The starting design is a 120-residue nanobody with no settled position on its target, a DUF3786 domain-containing protein from Alphaproteobacteria. All structures and binding changes here are computational predictions, not observations.

Target sequence: MIVGDCRVFAIESGITEAVENLSQLALGFFVIYVGGRAFGVRQPDASMLGCSFNAVEYRLQRRGTHVAPIPDDVPAAEVAAAYLDAFYRDTARTDYFGISRHQFVDALQSSGAIWAPDGDEAFDDGSHILQFDVDSRVRIIAFLNTGAPDDLPQTISEEWMGADLFYAIVSGWKTLFSMERTNRLKAITTRPPAV

Starting nanobody: EVQLVESGGGLVQAGGSLRLSCAASGFTFSILLAYWYRQAPGKEREWVAAITHGGSTVYADSVKGRFTISRDNSKNTVYLQMNSLKPEDTAVYYCNVLVSFSRDEPGEYWGQGTQVTVSS

Computed backbone of the complex, before any changes:
Amino acid sequence: MIVGDCRVFAIESGITEAVENLSQLALGFFVIYVGGRAFGVRQPDASMLGCSFNAVEYRLQRRGTHVAPIPDDVPAAEVAAAYLDAFYRDTARTDYFGISRHQFVDALQSSGAIWAPDGDEAFDDGSHILQFDVDSRVRIIAFLNTGAPDDLPQTISEEWMGADLFYAIVSGWKTLFSMERTNRLKAITTRPPAV
Amino acid sequence: EVQLVESGGGLVQAGGSLRLSCAASGFTFSILLAYWYRQAPGKEREWVAAITHGGSTVYADSVKGRFTISRDNSKNTVYLQMNSLKPEDTAVYYCNVLVSFSRDEPGEYWGQGTQVTVSS
């Protein structure tokens, strides 16, 4: 199931097995397209989709608040490099767009700009996705942490789009995923009991 | 401006079939999501079926196996094939679409509704 335009921004999910556990929801995959590139593990058994759904709910509920002290004219590559440096590499860098490393980490975490957080199995391919609210638009920066800093520029996708369209796509995915999961759960109740 | 015109409603006997159409007209756009809803007299509006841009379909339990949603992108039209109709399917049927004109502008549009009446 794909909601949106993969050339700009879309969410793709697939349900392999729906489960009744409300913290897990379903076994499957959750992939985000940014600028025609796919981010996330697109395999039938990639993850339990409860985390993906909760991240979507959180993002919708806090629309307009995903704001961090990063100037809009900072290139996506510099934002991605600063992110990976601050969260993973602990270099000698002390300035992050006019603030300290600690302030930068706190700002990104408290703003909820981080969509694909560390430890989400849906993004075990090393994908990182930042989404910022910028007035009537959103900025989406997606990239891979490959462990090799010289590879980073080749992994980056960036999109700017209208906030209304972005949140309509995200909301649309939430609605249809819920319908699909419910449908799959009812199909399970019509199968013979396992032996 | 996008306009939606539903057609194909009418009076049919139980066990019969109807095909509803929702024709979208306007300038360049992409249909991201399309829905059929229905509203019976004195009841809340309920969703019936949905189809995604990629052609994935989802159905309400009450119509699954009897109704089929489809789309023809060359005609900007969404269809609802209704088979094995029952008196409880009697309602006004509405199409609803989410379209994209550009990466900055979504649009949500509703049709005026088309009456389906199933007699016993």

Residues are numbered sequentially along each chain. Every change is made to the nanobody, in the best design so far, called the current lead.

Q: The first round makes R103Y in CDR3, where Arg103 has no reliable contacts to assign. What happens?

A: Predicted binding is reduced, and the starting design stays. The variant cannot be placed reliably either, so contacts offer no explanation.

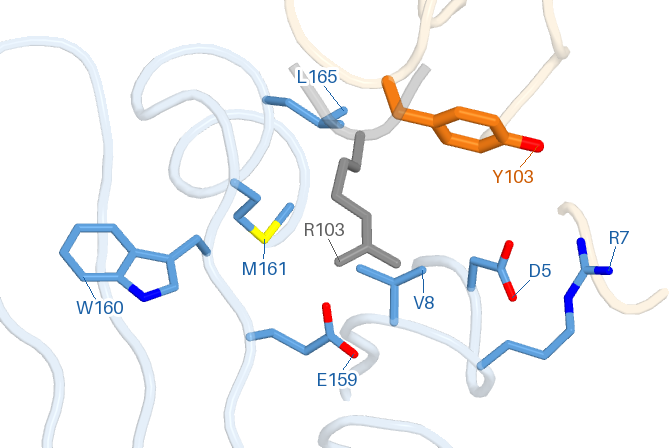
R103Y near target Glu159, Trp160 and Met161, with the old side chain gray, the new one orange and target residues blue. Dashes in these pictures mark polar contacts in a single prediction; the text follows the consensus of the predictions, so the two can differ.

Q: Val58 and Tyr59 in CDR2 also lack defined partners. How does V58I/Y59D fare?

A: It is expected to be a stronger binder and becomes the current lead. A defined pose emerges, with Ile58 against target Leu176 and Glu180, and the Asp59 backbone hydrogen-bonded to target Asn183. Extra nonpolar surface may help, but the credit cannot be divided between the changes.

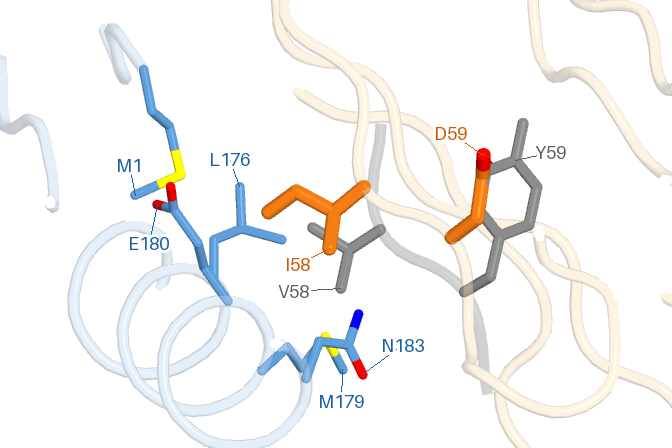
V58I/Y59D with target Leu176, Glu180 and Asn183.

Q: What does D59T do, given that backbone bond from Asp59 to target Asn183?

A: Predicted binding is essentially unchanged, so Asp59 stays. Thr59 keeps the bond, though binder Arg103 loses a backbone bond to target Gly162. A contact made through the backbone probably has little need of the acidic side chain.

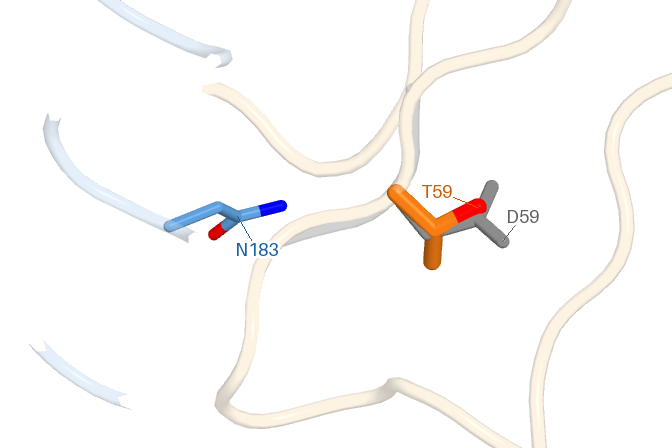
D59T with target Asn183.

Q: Pro106 in CDR3 rests against target Asp164, Leu165 and Ala168. What follows from P106V?

A: The predicted effect is positive, and Val106 is carried forward. It touches the same three residues, so the contacts alone do not explain the gain. Valine may fit this helical surface better or free the loop from proline's constraint.

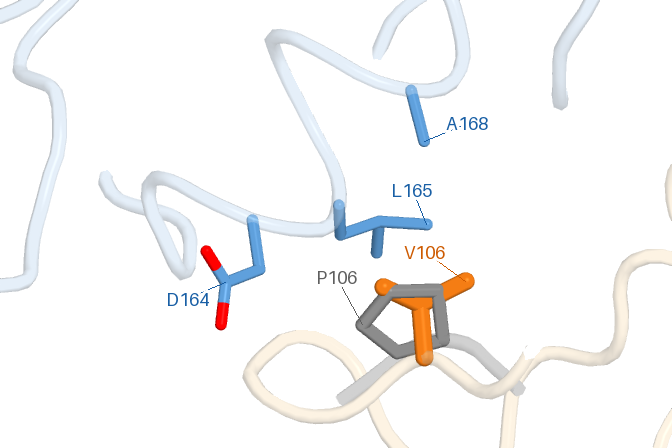
P106V with target Asp164, Leu165 and Ala168.

Q: Ile58 now lies against target Met1, Leu176, Met179 and Glu180. How does I58M compare?

A: Predicted binding is about the same, and Ile58 remains. Met58 retains all these partners except Met1, suggesting that the site accepts another sizeable nonpolar side chain.

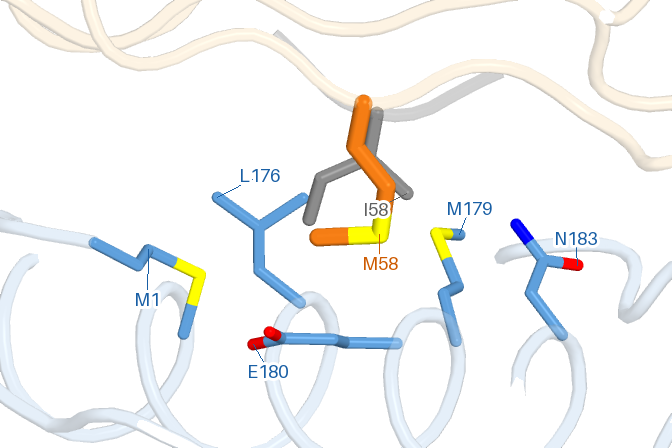
I58M with target Met1, Leu176, Met179 and Glu180.

Q: Tyr35 in CDR1 contacts target Leu176, while Ser100 in CDR3 only grazes target Leu165. What comes of Y35N/S100G?

A: The variant is expected to be a much weaker binder and is dropped. It no longer docks convincingly. Removing an aromatic ring from a hydrophobic contact could be responsible, as could glycine's added flexibility; neither change is tested alone.

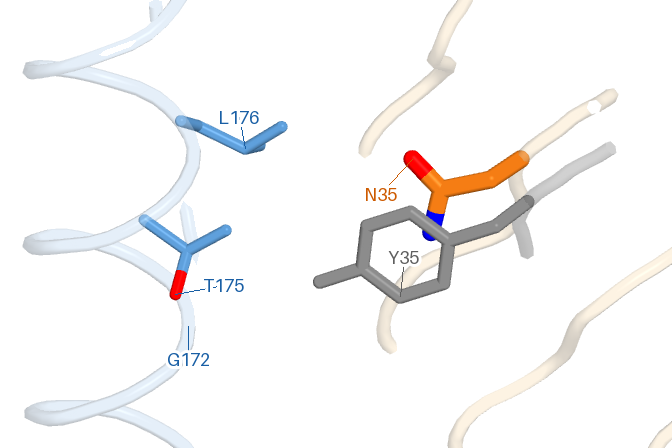
Y35N with target Gly172, Thr175 and Leu176.

Q: Leu33 in CDR1 touches target Val3 and Gly172. What is the effect of L33P?

A: Predicted binding is sharply reduced, so Leu33 stays. The pose becomes uncertain. Proline shortens the nonpolar side chain, removes a backbone NH and restricts the chain, any of which might disturb the binding surface.

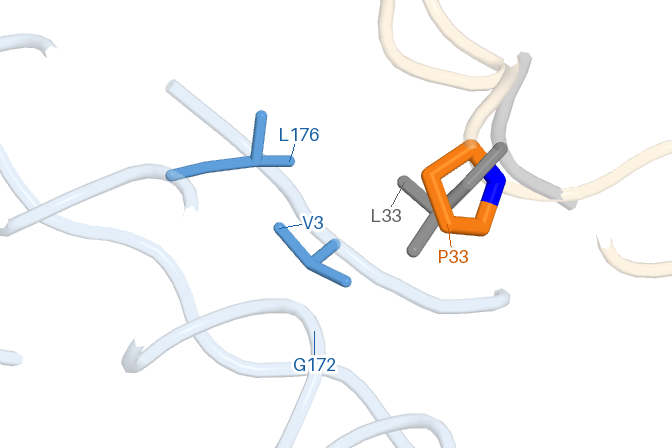
L33P with target Val3, Gly172 and Leu176.

Q: Asp104 in CDR3 forms a salt bridge with target Arg137 and lies against target Gly162, hydrogen-bonding to its backbone. How does D104K fare?

A: The predicted effect is strongly negative, and the change is discarded. No dependable pose remains. Lysine would bring positive charge toward the arginine and cannot accept hydrogen bonds with its side chain, which probably undoes this polar anchor.

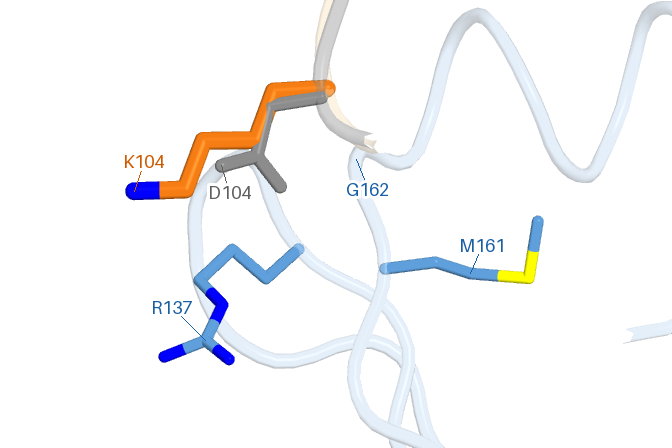
D104K with target Arg137, Met161 and Gly162.

Q: With Ile58 still contacting target Met1, Leu176, Met179 and Glu180, what does I58T do?

A: Predicted binding is reduced, and the current lead stands. Thr58 reaches only Glu180. The smaller, more polar side chain seems less able to cover the neighboring leucine and methionines.

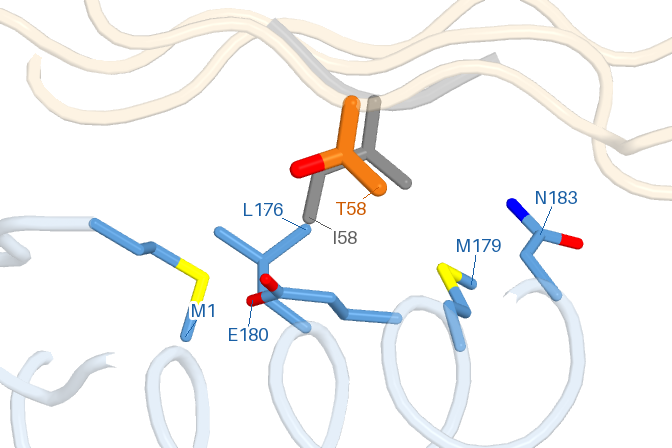
I58T with target Met1, Leu176, Met179 and Glu180.

Q: Gly54 in CDR2 has no consistent contact with the target. What happens with G54A?

A: This design is expected to be a stronger binder and takes over as the current lead. Ala54 meets target Ile2, although binder Leu33 loses target Gly172 and binder Leu98 loses target Ala168. The new methyl group likely supplies useful hydrophobic contact and may steady the loop.

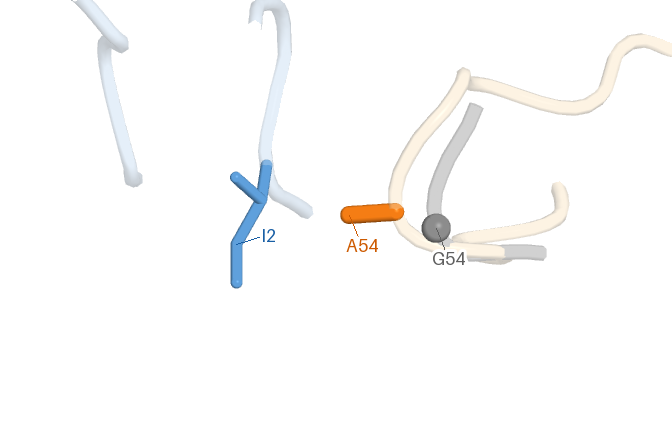
G54A with target Ile2.

Q: Val106 sits against target Asp164, Leu165 and Ala168. What does V106M bring?

A: Predicted binding is practically unchanged, so Val106 is retained. Met106 has the same partners, while binder Asp104 stops packing against target Gly162. Extra length apparently adds little here.

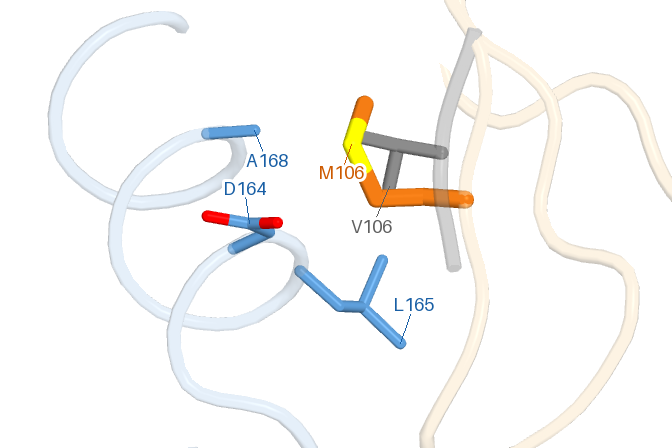
V106M with target Asp164, Leu165 and Ala168.

Q: Ser56 in CDR2 touches target Met1 and hydrogen-bonds to the backbone of target Ile2. How does S56T compare?

A: The predicted effect is large and negative, and Ser56 stays. Thr56 keeps Met1 but loses the hydrogen bond. Binder Thr52 also loses its bond and packing with Ile2, and binder Ala54 loses that residue too. The added methyl probably crowds a close fit, shifting CDR2 away from the target strand.

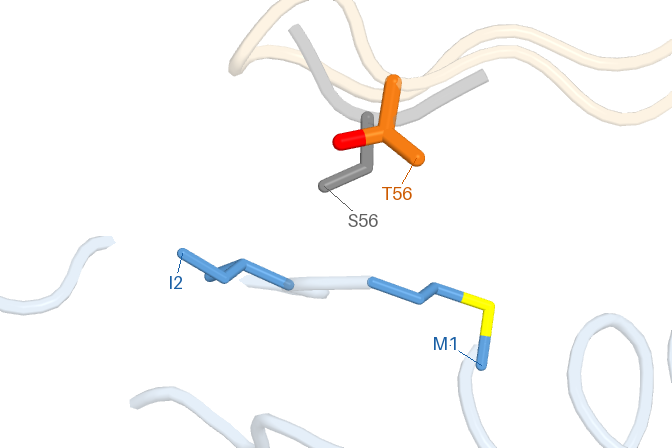
S56T with target Met1 and Ile2.

Q: In the current lead, Ile58 contacts target Met1, Leu176 and Glu180. What about I58L?

A: Predicted binding is improved, and Leu58 is adopted. It lies against target Met179 and Glu180; elsewhere, binder His53 gains target Asp5 and binder Arg103 loses target Val8. Since leucine and isoleucine are the same size, the different branching likely suits this helix better.

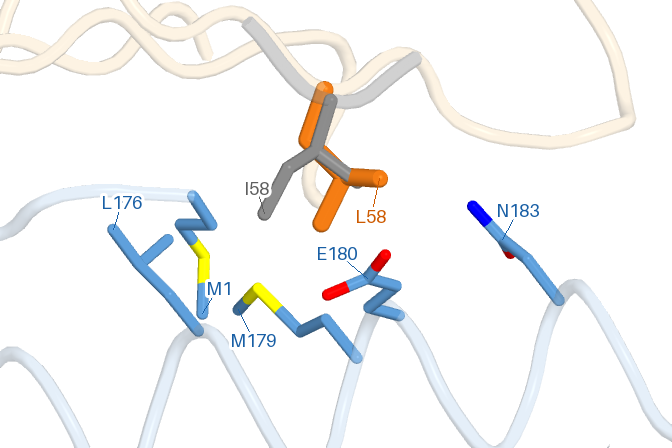
I58L with target Met1, Leu176, Met179 and Glu180.

Q: Val106 now touches target Asp164 and Leu165. What is the result of V106N?

A: It is expected to be a weaker binder, so valine remains. Asn106 keeps both partners and adds a hydrogen bond to the Leu165 backbone. Binder Arg103 regains target Val8, while binder Asp104 loses packing with target Gly162. The new bond may not repay the cost of taking a polar amide out of water.

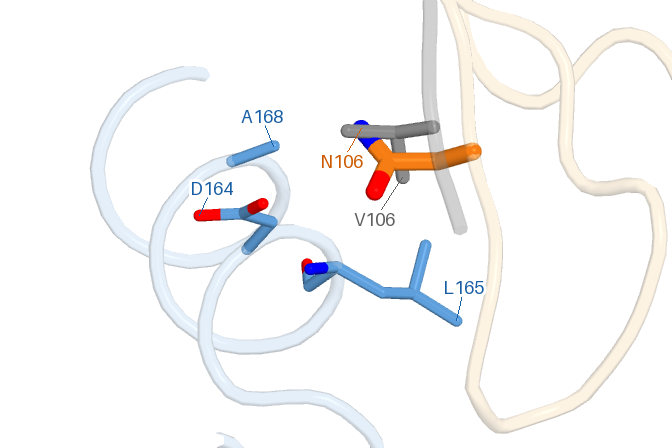
V106N with target Asp164, Leu165 and Ala168.

Q: Ser100 makes only glancing contact with target Leu165. How does S100D fare?

A: Predicted binding is roughly unchanged, and the change is not kept. Asp100 sits more fully against Leu165, and binder Arg103 picks up target Val8. However, Arg103 loses its salt bridge to target Glu159, binder Tyr35 loses target Leu176, and binder Asp104 loses its bond to target Gly162. The gains and losses may cancel.

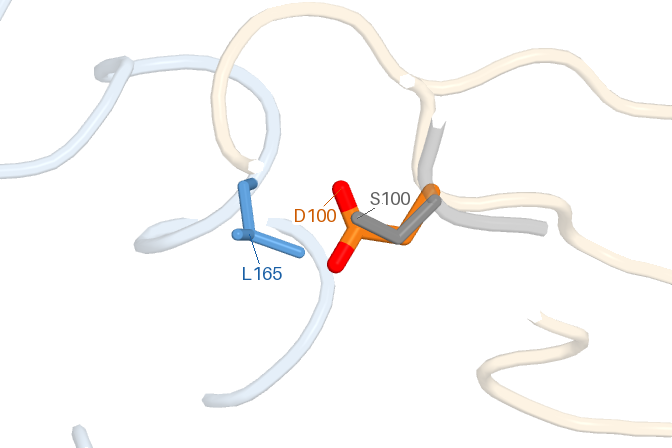
S100D with target Leu165.

Q: Starting again from Ser100, at the edge of target Leu165, what does S100I do?

A: The predicted effect is positive, making this the current lead. Ile100 nestles against Leu165. Binder Leu32 gains target Ala168, binder Tyr35 gains target Met179, and binder Asp104 forms a backbone-to-backbone bond with Leu165. Binder Arg103 gives up its salt bridge to target Glu159 and its backbone bond to target Gly162. Aspartate also reached Leu165, so isoleucine's hydrophobic character is the likely advantage.

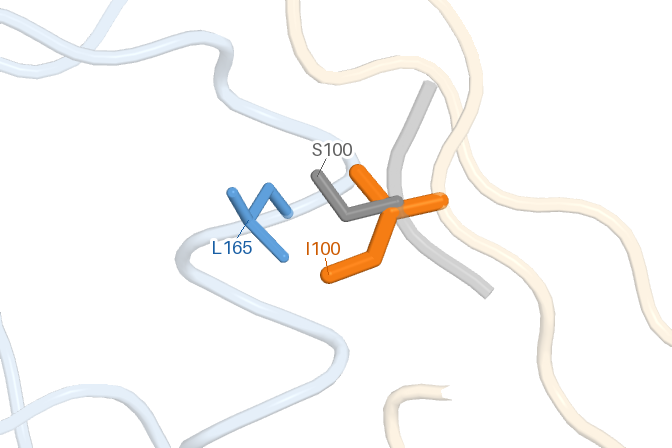
S100I with target Leu165.

Q: Leu32 in CDR1 contacts target Leu165, Ala168 and Ile169. What follows from L32I?

A: Predicted binding is reduced, and Leu32 stays. Ile32 merely brushes target Gly4 and Leu165. Binder Tyr35 loses target Met179, and binder Asp104 loses its Gly162 packing and Leu165 backbone bond on the target. New contacts from binder Leu33, Asp61 and Leu98, to target Val3, Lys186 and Ala168 respectively, apparently do not compensate. Branching nearer the backbone probably keeps isoleucine from filling leucine's place.

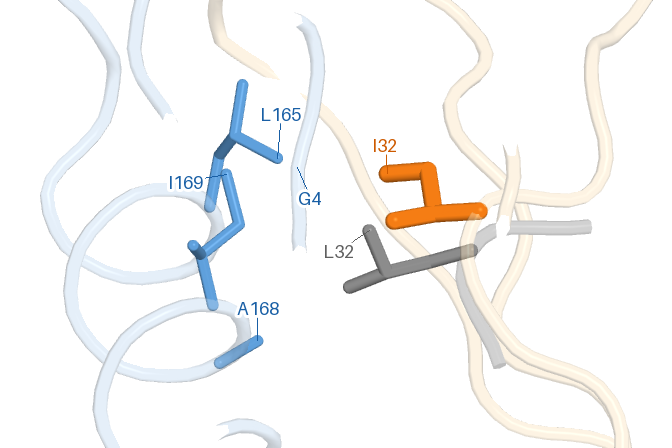
L32I with target Gly4, Leu165, Ala168 and Ile169.

The best design overall carries G54A/V58L/Y59D/S100I/P106V. It is expected to be a much stronger binder than the starting design, and its interface is modelled with confidence.

Final nanobody: EVQLVESGGGLVQAGGSLRLSCAASGFTFSILLAYWYRQAPGKEREWVAAITHAGSTLDADSVKGRFTISRDNSKNTVYLQMNSLKPEDTAVYYCNVLVIFSRDEVGEYWGQGTQVTVSS

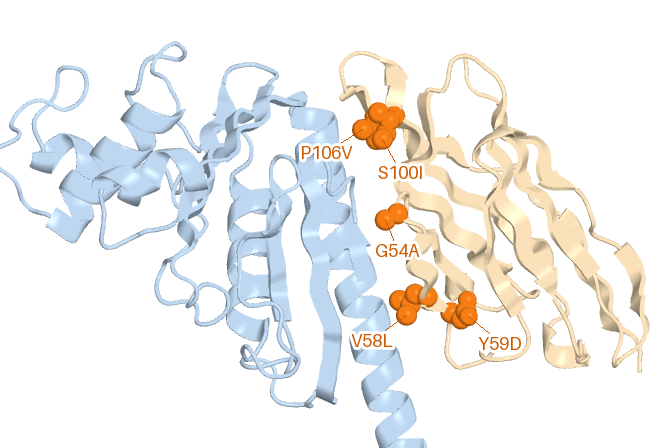
The final complex, with the target pale blue, the binder pale orange and side chains that differ from the start as orange spheres.

The predictions favor nonpolar coverage of the target's helical surface. Binder Leu32, Ile100 and Val106 gather around target Leu165, with Leu32 and Val106 also reaching target Ala168. Further along, binder Tyr35, framework Trp47 and Leu58 surround target Met179, with Tyr35 also covering target Leu176. Shape matters: leucine is preferred to isoleucine at binder positions 32 and 58, whereas valine and methionine serve about equally at 106.

The predictions also favor small CDR2 residues beside target Met1 and Ile2: binder Ala54 for packing, and Thr52 and Ser56 for hydrogen bonds to the target backbone. Binder Asp104 secures CDR3 at target Gly162 and Leu165, while position 59 bonds to target Asn183 through its backbone and accepts aspartate or threonine. On the binder, they argue against lysine at 104, proline at 33, threonine at 56, the Y35N/S100G pair, and polar replacements such as threonine at 58 or asparagine at 106.